# A nanobody against a Hymenobacter sorting domain, mutation by mutation

The starting design is a 120-residue nanobody that sits across the strands and neighbouring loops of its target, a secretion system C-terminal sorting domain-containing protein from Hymenobacter.

Target sequence: MSIPAAIAQPATKPTAKTALEEKSLLVFPNPSTGIVHISISGAEGRKMELRILNVIGTVIYRESLTELNDRFTKTLDLSKFASGLYYVKLESDESSTMRKLVIR

Starting nanobody: QVQLVESGGGMVQPGGSLRLSCAASGFTIISSSMSWVRRAPGKGPEWVSSILEGNGETLYADSVKGRFTISRDNAKNTLYLQMNSLKPEDTALYYCAKEEFTSDGISLDWGQGTQVTVSS

In silico complex, binder last:
Amino acid sequence: MSIPAAIAQPATKPTAKTALEEKSLLVFPNPSTGIVHISISGAEGRKMELRILNVIGTVIYRESLTELNDRFTKTLDLSKFASGLYYVKLESDESSTMRKLVIR
Amino acid sequence: QVQLVESGGGMVQPGGSLRLSCAASGFTIISSSMSWVRRAPGKGPEWVSSILEGNGETLYADSVKGRFTISRDNAKNTLYLQMNSLKPEDTALYYCAKEEFTSDGISLDWGQGTQVTVSS
Repeated sequence: MSIPAAIAQPATKPTAKTALEEKSLLVFPNPSTGIVHISISGAEGRKMELRILNVIGTVIYRESLTELNDRFTKTLDLSKFASGLYYVKLESDESSTMRKLVIR
Repeated sequence: QVQLVESGGGMVQPGGSLRLSCAASGFTIISSSMSWVRRAPGKGPEWVSSILEGNGETLYADSVKGRFTISRDNAKNTLYLQMNSLKPEDTALYYCAKEEFTSDGISLDWGQGTQVTVSS
């Protein structure tokens, strides 16, 4: 048994695309009552797609982000959606990352 | 290799109770968000309940709140769904699912599920 630490590493990265650094996508407050702030950094000059999905994979929000500055912020009102677990996915042609969002 | 094996389904009358189990291997269930998803005859998948990694916060679909309780036993690496006050509309094949980091988001377990049938 040579590398227990190596087993712990693969569970934190997507297999198909390089993950963005963890600080590049912030979603708050979390849990939220419906008003959600999304902050993206390090995306200057890139084209990004922002999606929010429910647990079954249904996309409930989609926005193409172009002409990004070094920092992008957006506020969404998701209060019309049922309370539950959601996923905020930020994706480009080179990378993707995902954050869990709890709406109460 | 990740494996999820559901069990505990059966036939019950309306108002009855069942407890479903999902034995997990290949990962530690406390390190992932876990969910129950069901598929009723002729319908697509419906999310039922989730328990979040770490703190164990629980979430429920409106149709099951107050009747179903999700829990886990970390020592046994097993997820549970306690189903009380069962109704005919709860009849479905029940699957447990693990959060997966993939380029496509979430994947469902390809196991067989466990059948719950509620009828008088």

Numbering runs sequentially along each chain and follows no antibody scheme. The binder's framework residues Pro45 and Trp47 cover a hydrophobic loop at target Val55 and Ile56, while CDR2 brings Leu52 and Leu59 against target Leu85. Binder Glu53 and Glu99 form salt bridges with target Lys100, and binder Glu57 pairs with target Arg104. CDR3 also rests on target Thr12, Ala16 and Tyr87.

Every structure and outcome here is a computed prediction, with no laboratory measurement behind it.

## Ser33Pro, Ser50Ile and Glu53Asp

Binder Ser33 grazes target Leu85 and Lys100, Ser50 grazes target Val55 and Leu85, and Glu53 pairs with the lysine. The predicted effect of mutating all three is a looser hold. No reliable pose emerges, so the contacts cannot say which mutation is responsible.

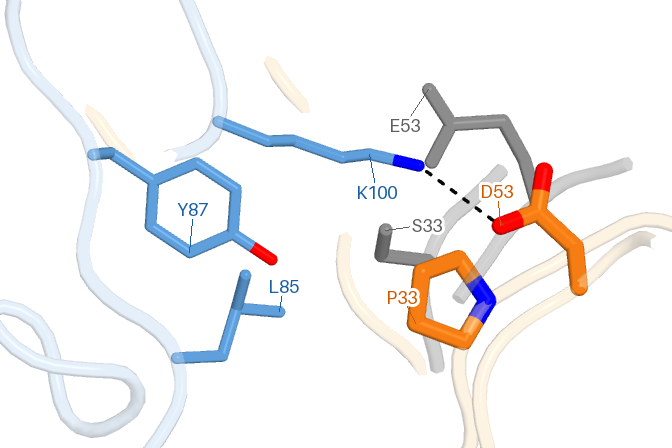
Glu53Asp and Ser33Pro beside target Leu85, Tyr87 and Lys100, with old side chains gray, new ones orange and target residues blue. These views use one predicted model apiece and draw its polar contacts as dashes; the text follows the consensus of the predictions, so the two can differ.

## Ser35Gly, Ser50Gly and Gly105Arg

These binder positions make only glancing contact: both serines with target Val55, Ser50 also with Leu85, and Gly105 with target Lys89 and Met98. If the binder takes on these mutations, its engagement will likely be impaired. The mutant cannot be placed with confidence. Perhaps the glycines loosen the binder's strands, or target Lys89 repels the arginine.

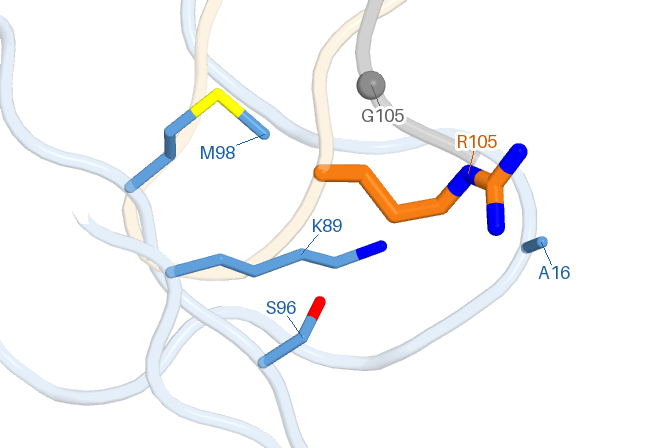
Gly105Arg, laid onto the earlier pose, near target Ala16, Lys89, Ser96 and Met98.

## Glu53Leu, Phe101Pro and Ile106Met

Binder Glu53 pairs with target Lys100, while Phe101 and Ile106 lie against target Thr12 and Tyr87, respectively. Relative to the starting design, this mutant is predicted to disfavor complex formation. Its pose is uncertain. Leucine cannot keep the salt bridge and proline restricts the CDR3 backbone, and either could account for the loss.

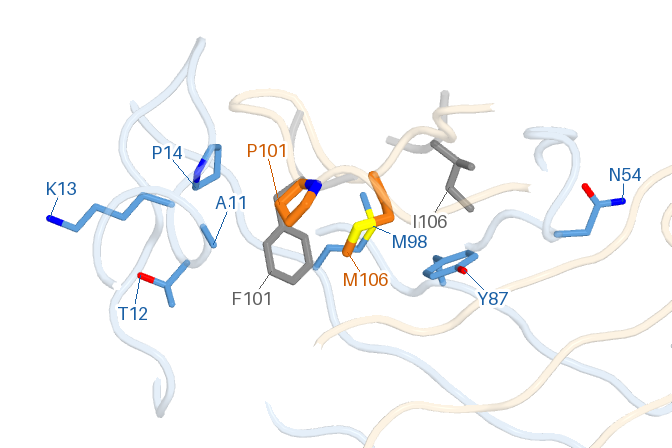
Ile106Met and Phe101Pro, laid onto the earlier pose, near target Thr12, Tyr87 and Met98.

## Ser33Tyr

Ser33, in the binder's CDR1, just reaches target Leu85 and Lys100. With tyrosine there, predicted binding weakens sharply. No convincing complex is modelled, and I suspect the ring is too large for a position so close to the salt-bridged lysine.

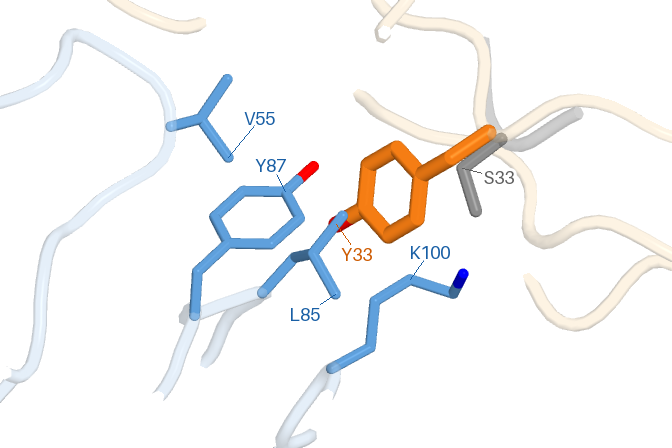
Ser33Tyr, laid onto the earlier pose, among target Val55, Leu85, Tyr87 and Lys100.

## Ile106Met

Binder Ile106 leans on target Tyr87. With Ile106Met alone, the binder is expected to bind about as tightly as before. The pose shifts, but methionine rests on the same ring, apparently an even exchange of hydrophobic side chains. The starting design remains the current lead.

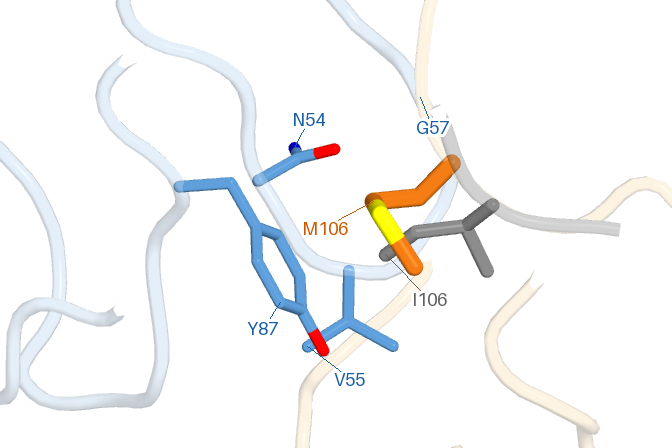
Ile106Met beside target Asn54, Val55, Gly57 and Tyr87.

## Ser50His, Leu52Lys and Glu53Asp

In CDR2, Ser50 skims target Val55 and Leu85, Leu52 presses on that leucine, and Glu53 pairs with target Lys100. The computed effect of the three mutations is a looser grip. There is no dependable pose to inspect, though a lysine would plausibly be unwelcome beside a hydrophobic patch flanked by positive charge.

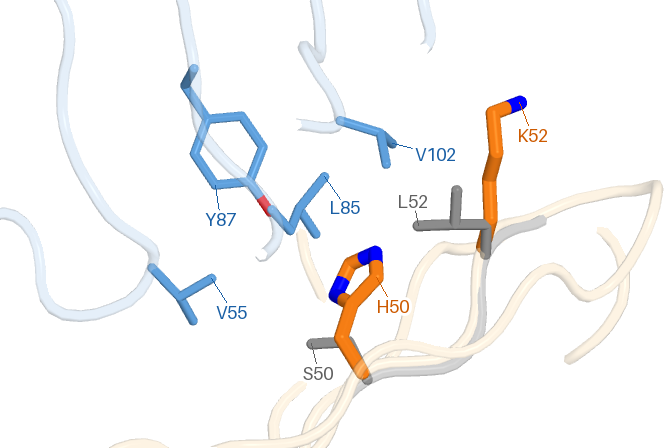
Ser50His and Leu52Lys, laid onto the earlier pose, near target Val55, Leu85, Tyr87 and Val102.

## Glu99Tyr

Binder Glu99 reaches from CDR3 to form a salt bridge with target Lys100. If it becomes tyrosine, engagement is predicted to be severely impaired. The mutant finds no well-defined placement. Losing the charge pair is the likely cause, although the ring's bulk may contribute.

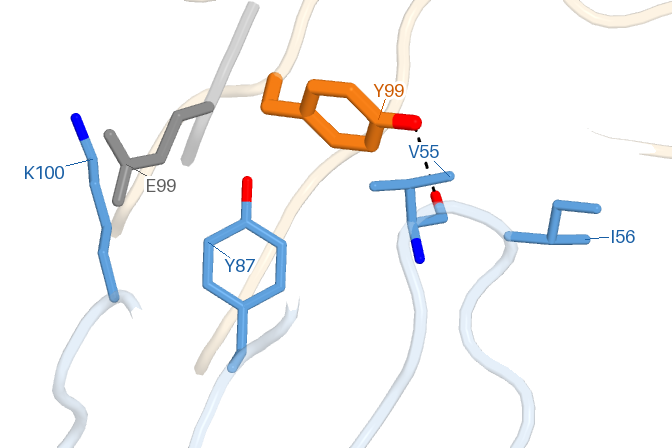
Glu99Tyr with target Val55, Ile56, Tyr87 and Lys100.

## Ser33Thr, Ser103Ala and Asp104Asn

Binder Ser33 brushes target Leu85 and Lys100, Ser103 rests on target Ala16, and Asp104 scarcely meets target Lys89. Relative to the current lead, the mutant is predicted to favor complex formation, and all three mutations are carried forward.

In the shifted pose, the backbone of binder Asn104 hydrogen-bonds to target Lys89. Thr33 keeps serine's light contacts, Ala103 has no consistent partner, and binder Leu59 leaves target Gly84. A reseated CDR3 may explain the gain, but no single mutation can take the credit.

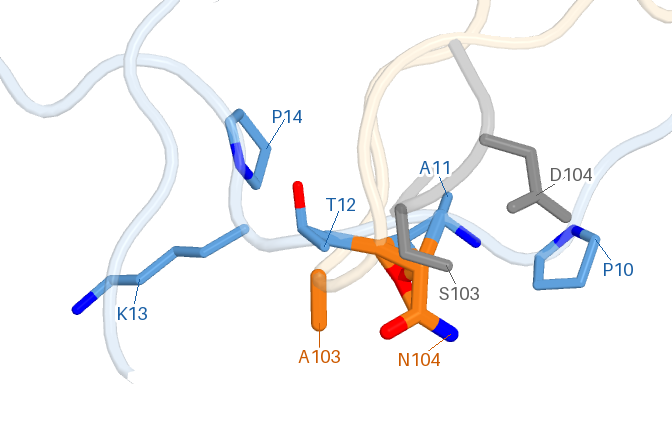
Asp104Asn and Ser103Ala near target Pro10 through Pro14, with the old binder laid onto the new pose.

## Leu59Ser

Binder Leu59 nestles against target Leu85 and Val102. With serine in its place, modelled binding weakens greatly. No trustworthy pose remains. Presumably a small polar side chain cannot cover this hydrophobic patch as leucine does.

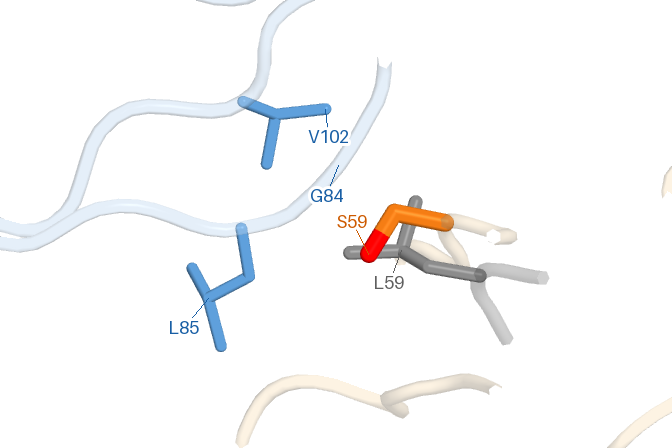
Leu59Ser facing target Gly84, Leu85 and Val102.

## Phe101Tyr, Ala103Phe and Leu108Ile

In the current lead, Phe101 lies on target Met98, Ala103 has no settled contact, and Leu108 lies on target Val55. With these mutations, the binder is expected to bind less tightly.

Tyr101 hydrogen-bonds to target Lys100, but Phe103 finds no lasting partner and Ile108 only skims target Val55 and Tyr87. As the pose moves, binder Trp47 leaves target Ile56 and binder Glu99 loses a hydrogen bond to target Tyr87. The new bond probably cannot repay these losses.

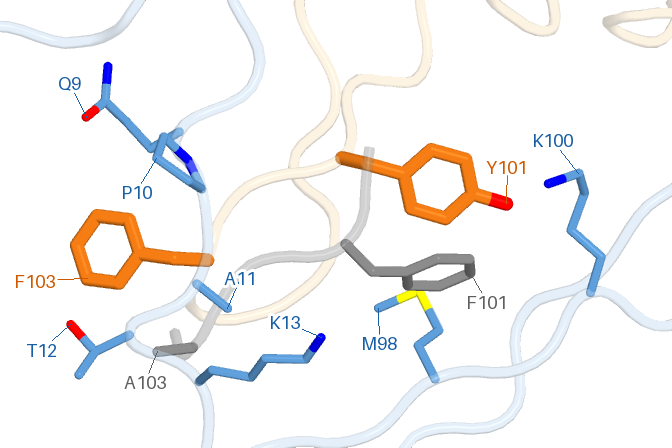
Ala103Phe and Phe101Tyr with target Gln9 through Lys13, Met98 and Lys100.

## Gly105Ala

Binder Gly105 makes passing contact with target Lys89. The predicted hold with alanine is neither appreciably tighter nor looser. The pose adjusts and Ala105 grazes target Met98 instead, so the methyl group seems to bury little. The mutation is not kept.

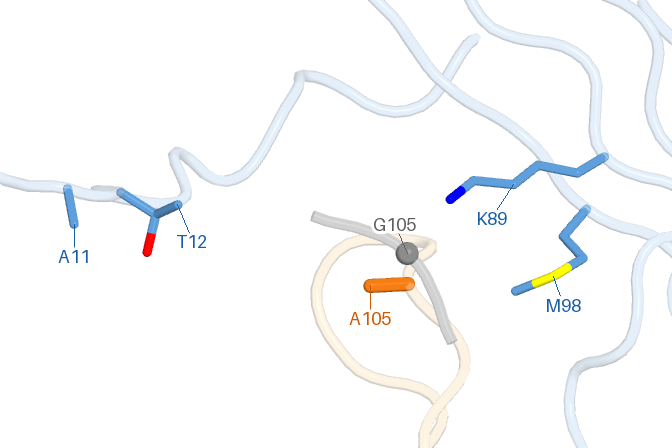
Gly105Ala near target Ala11, Thr12, Lys89 and Met98.

## Leu52Asp, Glu53Arg and Ser107Asn

Binder Leu52 covers target Leu85, Glu53 pairs with target Lys100, and Ser107 has no regular partner. If the binder takes on these mutations, its engagement is expected to be badly impaired. The pose is unresolved, but the likely trouble is in CDR2, where a carboxylate would face a hydrophobic surface and an arginine would face a lysine.

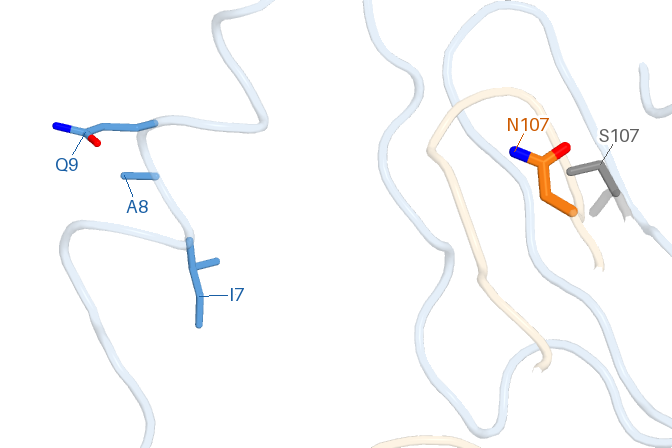
Ser107Asn with target Ile7, Ala8 and Gln9.

## Phe101Met

Binder Phe101 rests against target Met98. Relative to the current lead, methionine here is computed to favor complex formation, and it is kept.

Met101 fits against target Tyr87, Met98 and Lys100. The pose shifts, bringing binder Ala103 onto target Ala19 and into a backbone-to-backbone hydrogen bond with target Thr97, while binder Tyr95 meets target Met1. The flexible side chain probably settles where a rigid ring cannot, letting CDR3 draw up to the target strand.

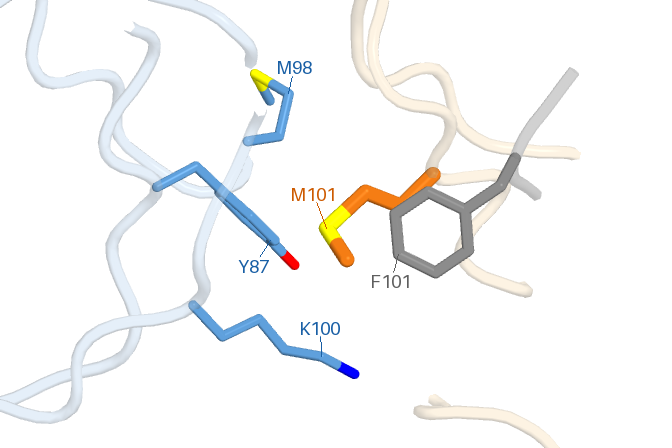
Phe101Met among target Tyr87, Met98 and Lys100, with the old binder laid onto the new pose.

## Thr33Ile

Binder Thr33 now hydrogen-bonds to target Lys100. With isoleucine, predicted binding weakens. Ile33 gives up that bond and leans on target Leu85. The binder picks up contacts through Met101, Ile106 and Leu108, but loses others, including Trp47 against target Ile56 and Glu99 against target Tyr87. Since threonine and isoleucine are both beta-branched, the missing hydroxyl or the extra bulk is the likely cause.

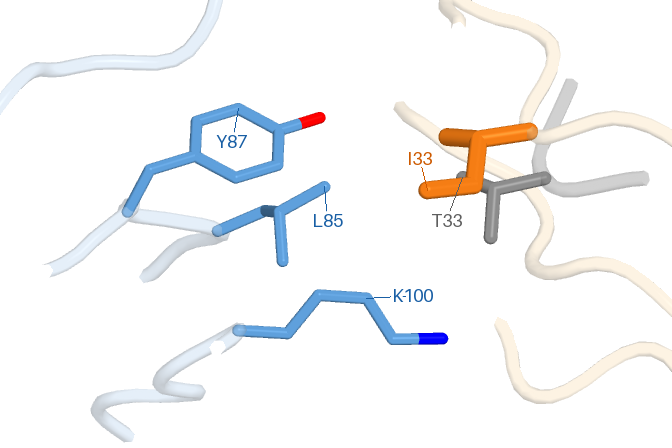
Thr33Ile beside target Leu85, Tyr87 and Lys100.

## Glu53Asp, Met101Asp and Asn104Leu

Binder Glu53 pairs with target Lys100, and Met101 contacts target Tyr87, Met98 and Lys100. Binder Asn104 lies on target Ala16 and Lys17, hydrogen-bonding to the Lys17 backbone, to Ser96 and, through its own backbone, to Lys89. With these mutations, the binder is expected to bind less tightly.

Asp53 keeps the salt bridge, but Asp101 only brushes target Met98 and Leu104 retains just its packing on target Lys17. The shifted pose also breaks the bonds from binder Thr33 to target Lys100 and binder Ala103 to target Thr97. The CDR3 mutations look the likelier culprits, though neither is isolated.

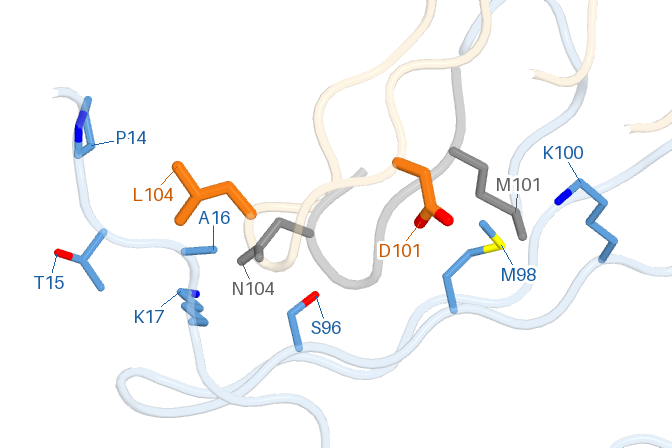
Asn104Leu and Met101Asp near target Ala16, Lys17, Ser96, Met98 and Lys100.

## Ile106Met alongside Met101

Binder Ile106 now touches target Met98 as well as Tyr87. The predicted effect of methionine in this setting is a tighter hold, and the mutant becomes the current lead.

Met106 keeps those contacts and extends to target Val55, while binder Tyr95 leaves target Met1. The same mutation is neutral in the starting design, which suggests that the intervening mutations place CDR3 where the longer side chain is useful.

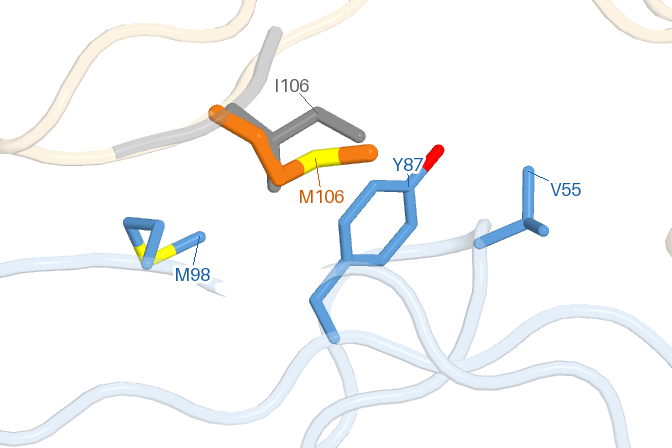
Ile106Met with target Val55, Tyr87 and Met98.

## Ser35Thr, Glu57Asp and Asn104Pro

Binder Ser35 grazes target Val55, Glu57 pairs with target Arg104, and binder Asn104 links target Ala16, Lys17, Lys89 and Ser96. Relative to the current lead, the mutant is predicted to disfavor complex formation.

Thr35 and Asp57 preserve their predecessors' contacts, but Pro104 keeps only the backbone bond to target Lys89. The pose moves, and binder Ala103 lets go of target Ala19, Ser96 and Thr97. Proline may be disrupting this stretch of CDR3, although the other mutations could contribute.

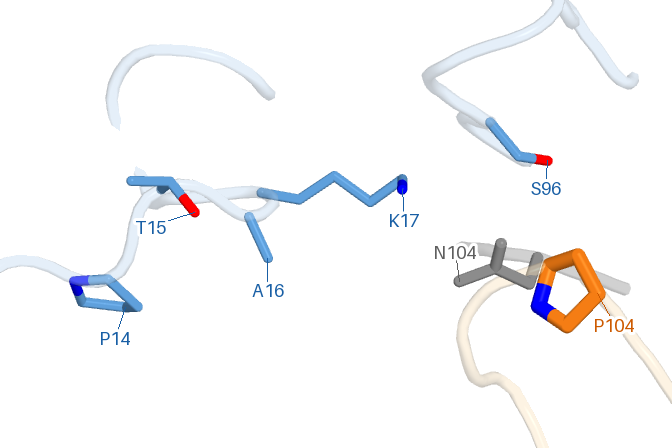
Asn104Pro near target Pro14 through Lys17 and Ser96.

## The final design and what the target wants

The best design carries Ser33Thr, Phe101Met, Ser103Ala, Asp104Asn and Ile106Met. Its predicted binding is far better than the starting design's, with moderate confidence in the modelled interface.

Final nanobody: QVQLVESGGGMVQPGGSLRLSCAASGFTIISSTMSWVRRAPGKGPEWVSSILEGNGETLYADSVKGRFTISRDNAKNTLYLQMNSLKPEDTALYYCAKEEMTANGMSLDWGQGTQVTVSS

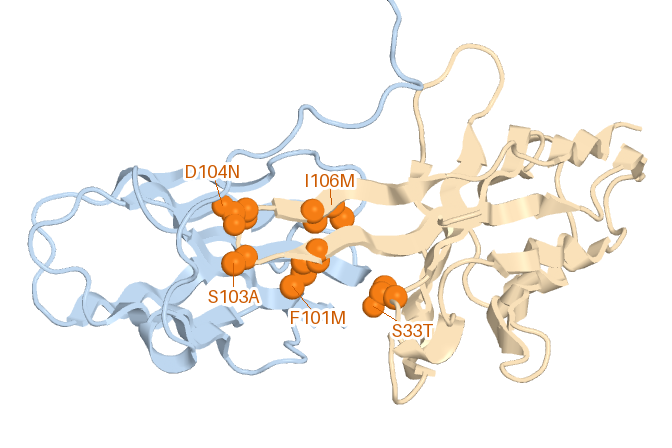
The whole final complex, with the target pale blue, the binder pale orange and side chains that differ from the start as orange spheres.

The predictions favor a hydrophobic centre with matched charges and hydrogen bonds around it. Binder Val37, Pro45, Trp47 and Leu108 cover the target's Val55 and Ile56 loop. Binder Leu52 and Leu59 cover target Leu85, with Leu59 also reaching Val102. Flexible methionines are preferred at binder positions 101 and 106, over target Tyr87 and Met98, though the benefit at 106 appears only with the other retained mutations.

Target Lys100 is best served by acidic side chains at binder positions 53 and 99, with the clearer evidence for 99, and by a small hydroxyl-bearing residue at 33. Binder Glu57 complements target Arg104. At the CDR3 tip, the favored arrangement has Ala103 bonding through its backbone to target Ser96 and Thr97, and Asn104 bridging target Lys17, Lys89 and Ser96.

The predictions argue most directly against a bulky or nonpolar residue at binder position 33, a small polar one at 59, and an aromatic replacement for Glu99. Charges at 52, loss of the acid at 53, aspartate at 101, leucine at 104 and prolines in CDR3 also look worth avoiding, though that evidence comes only from combined mutations.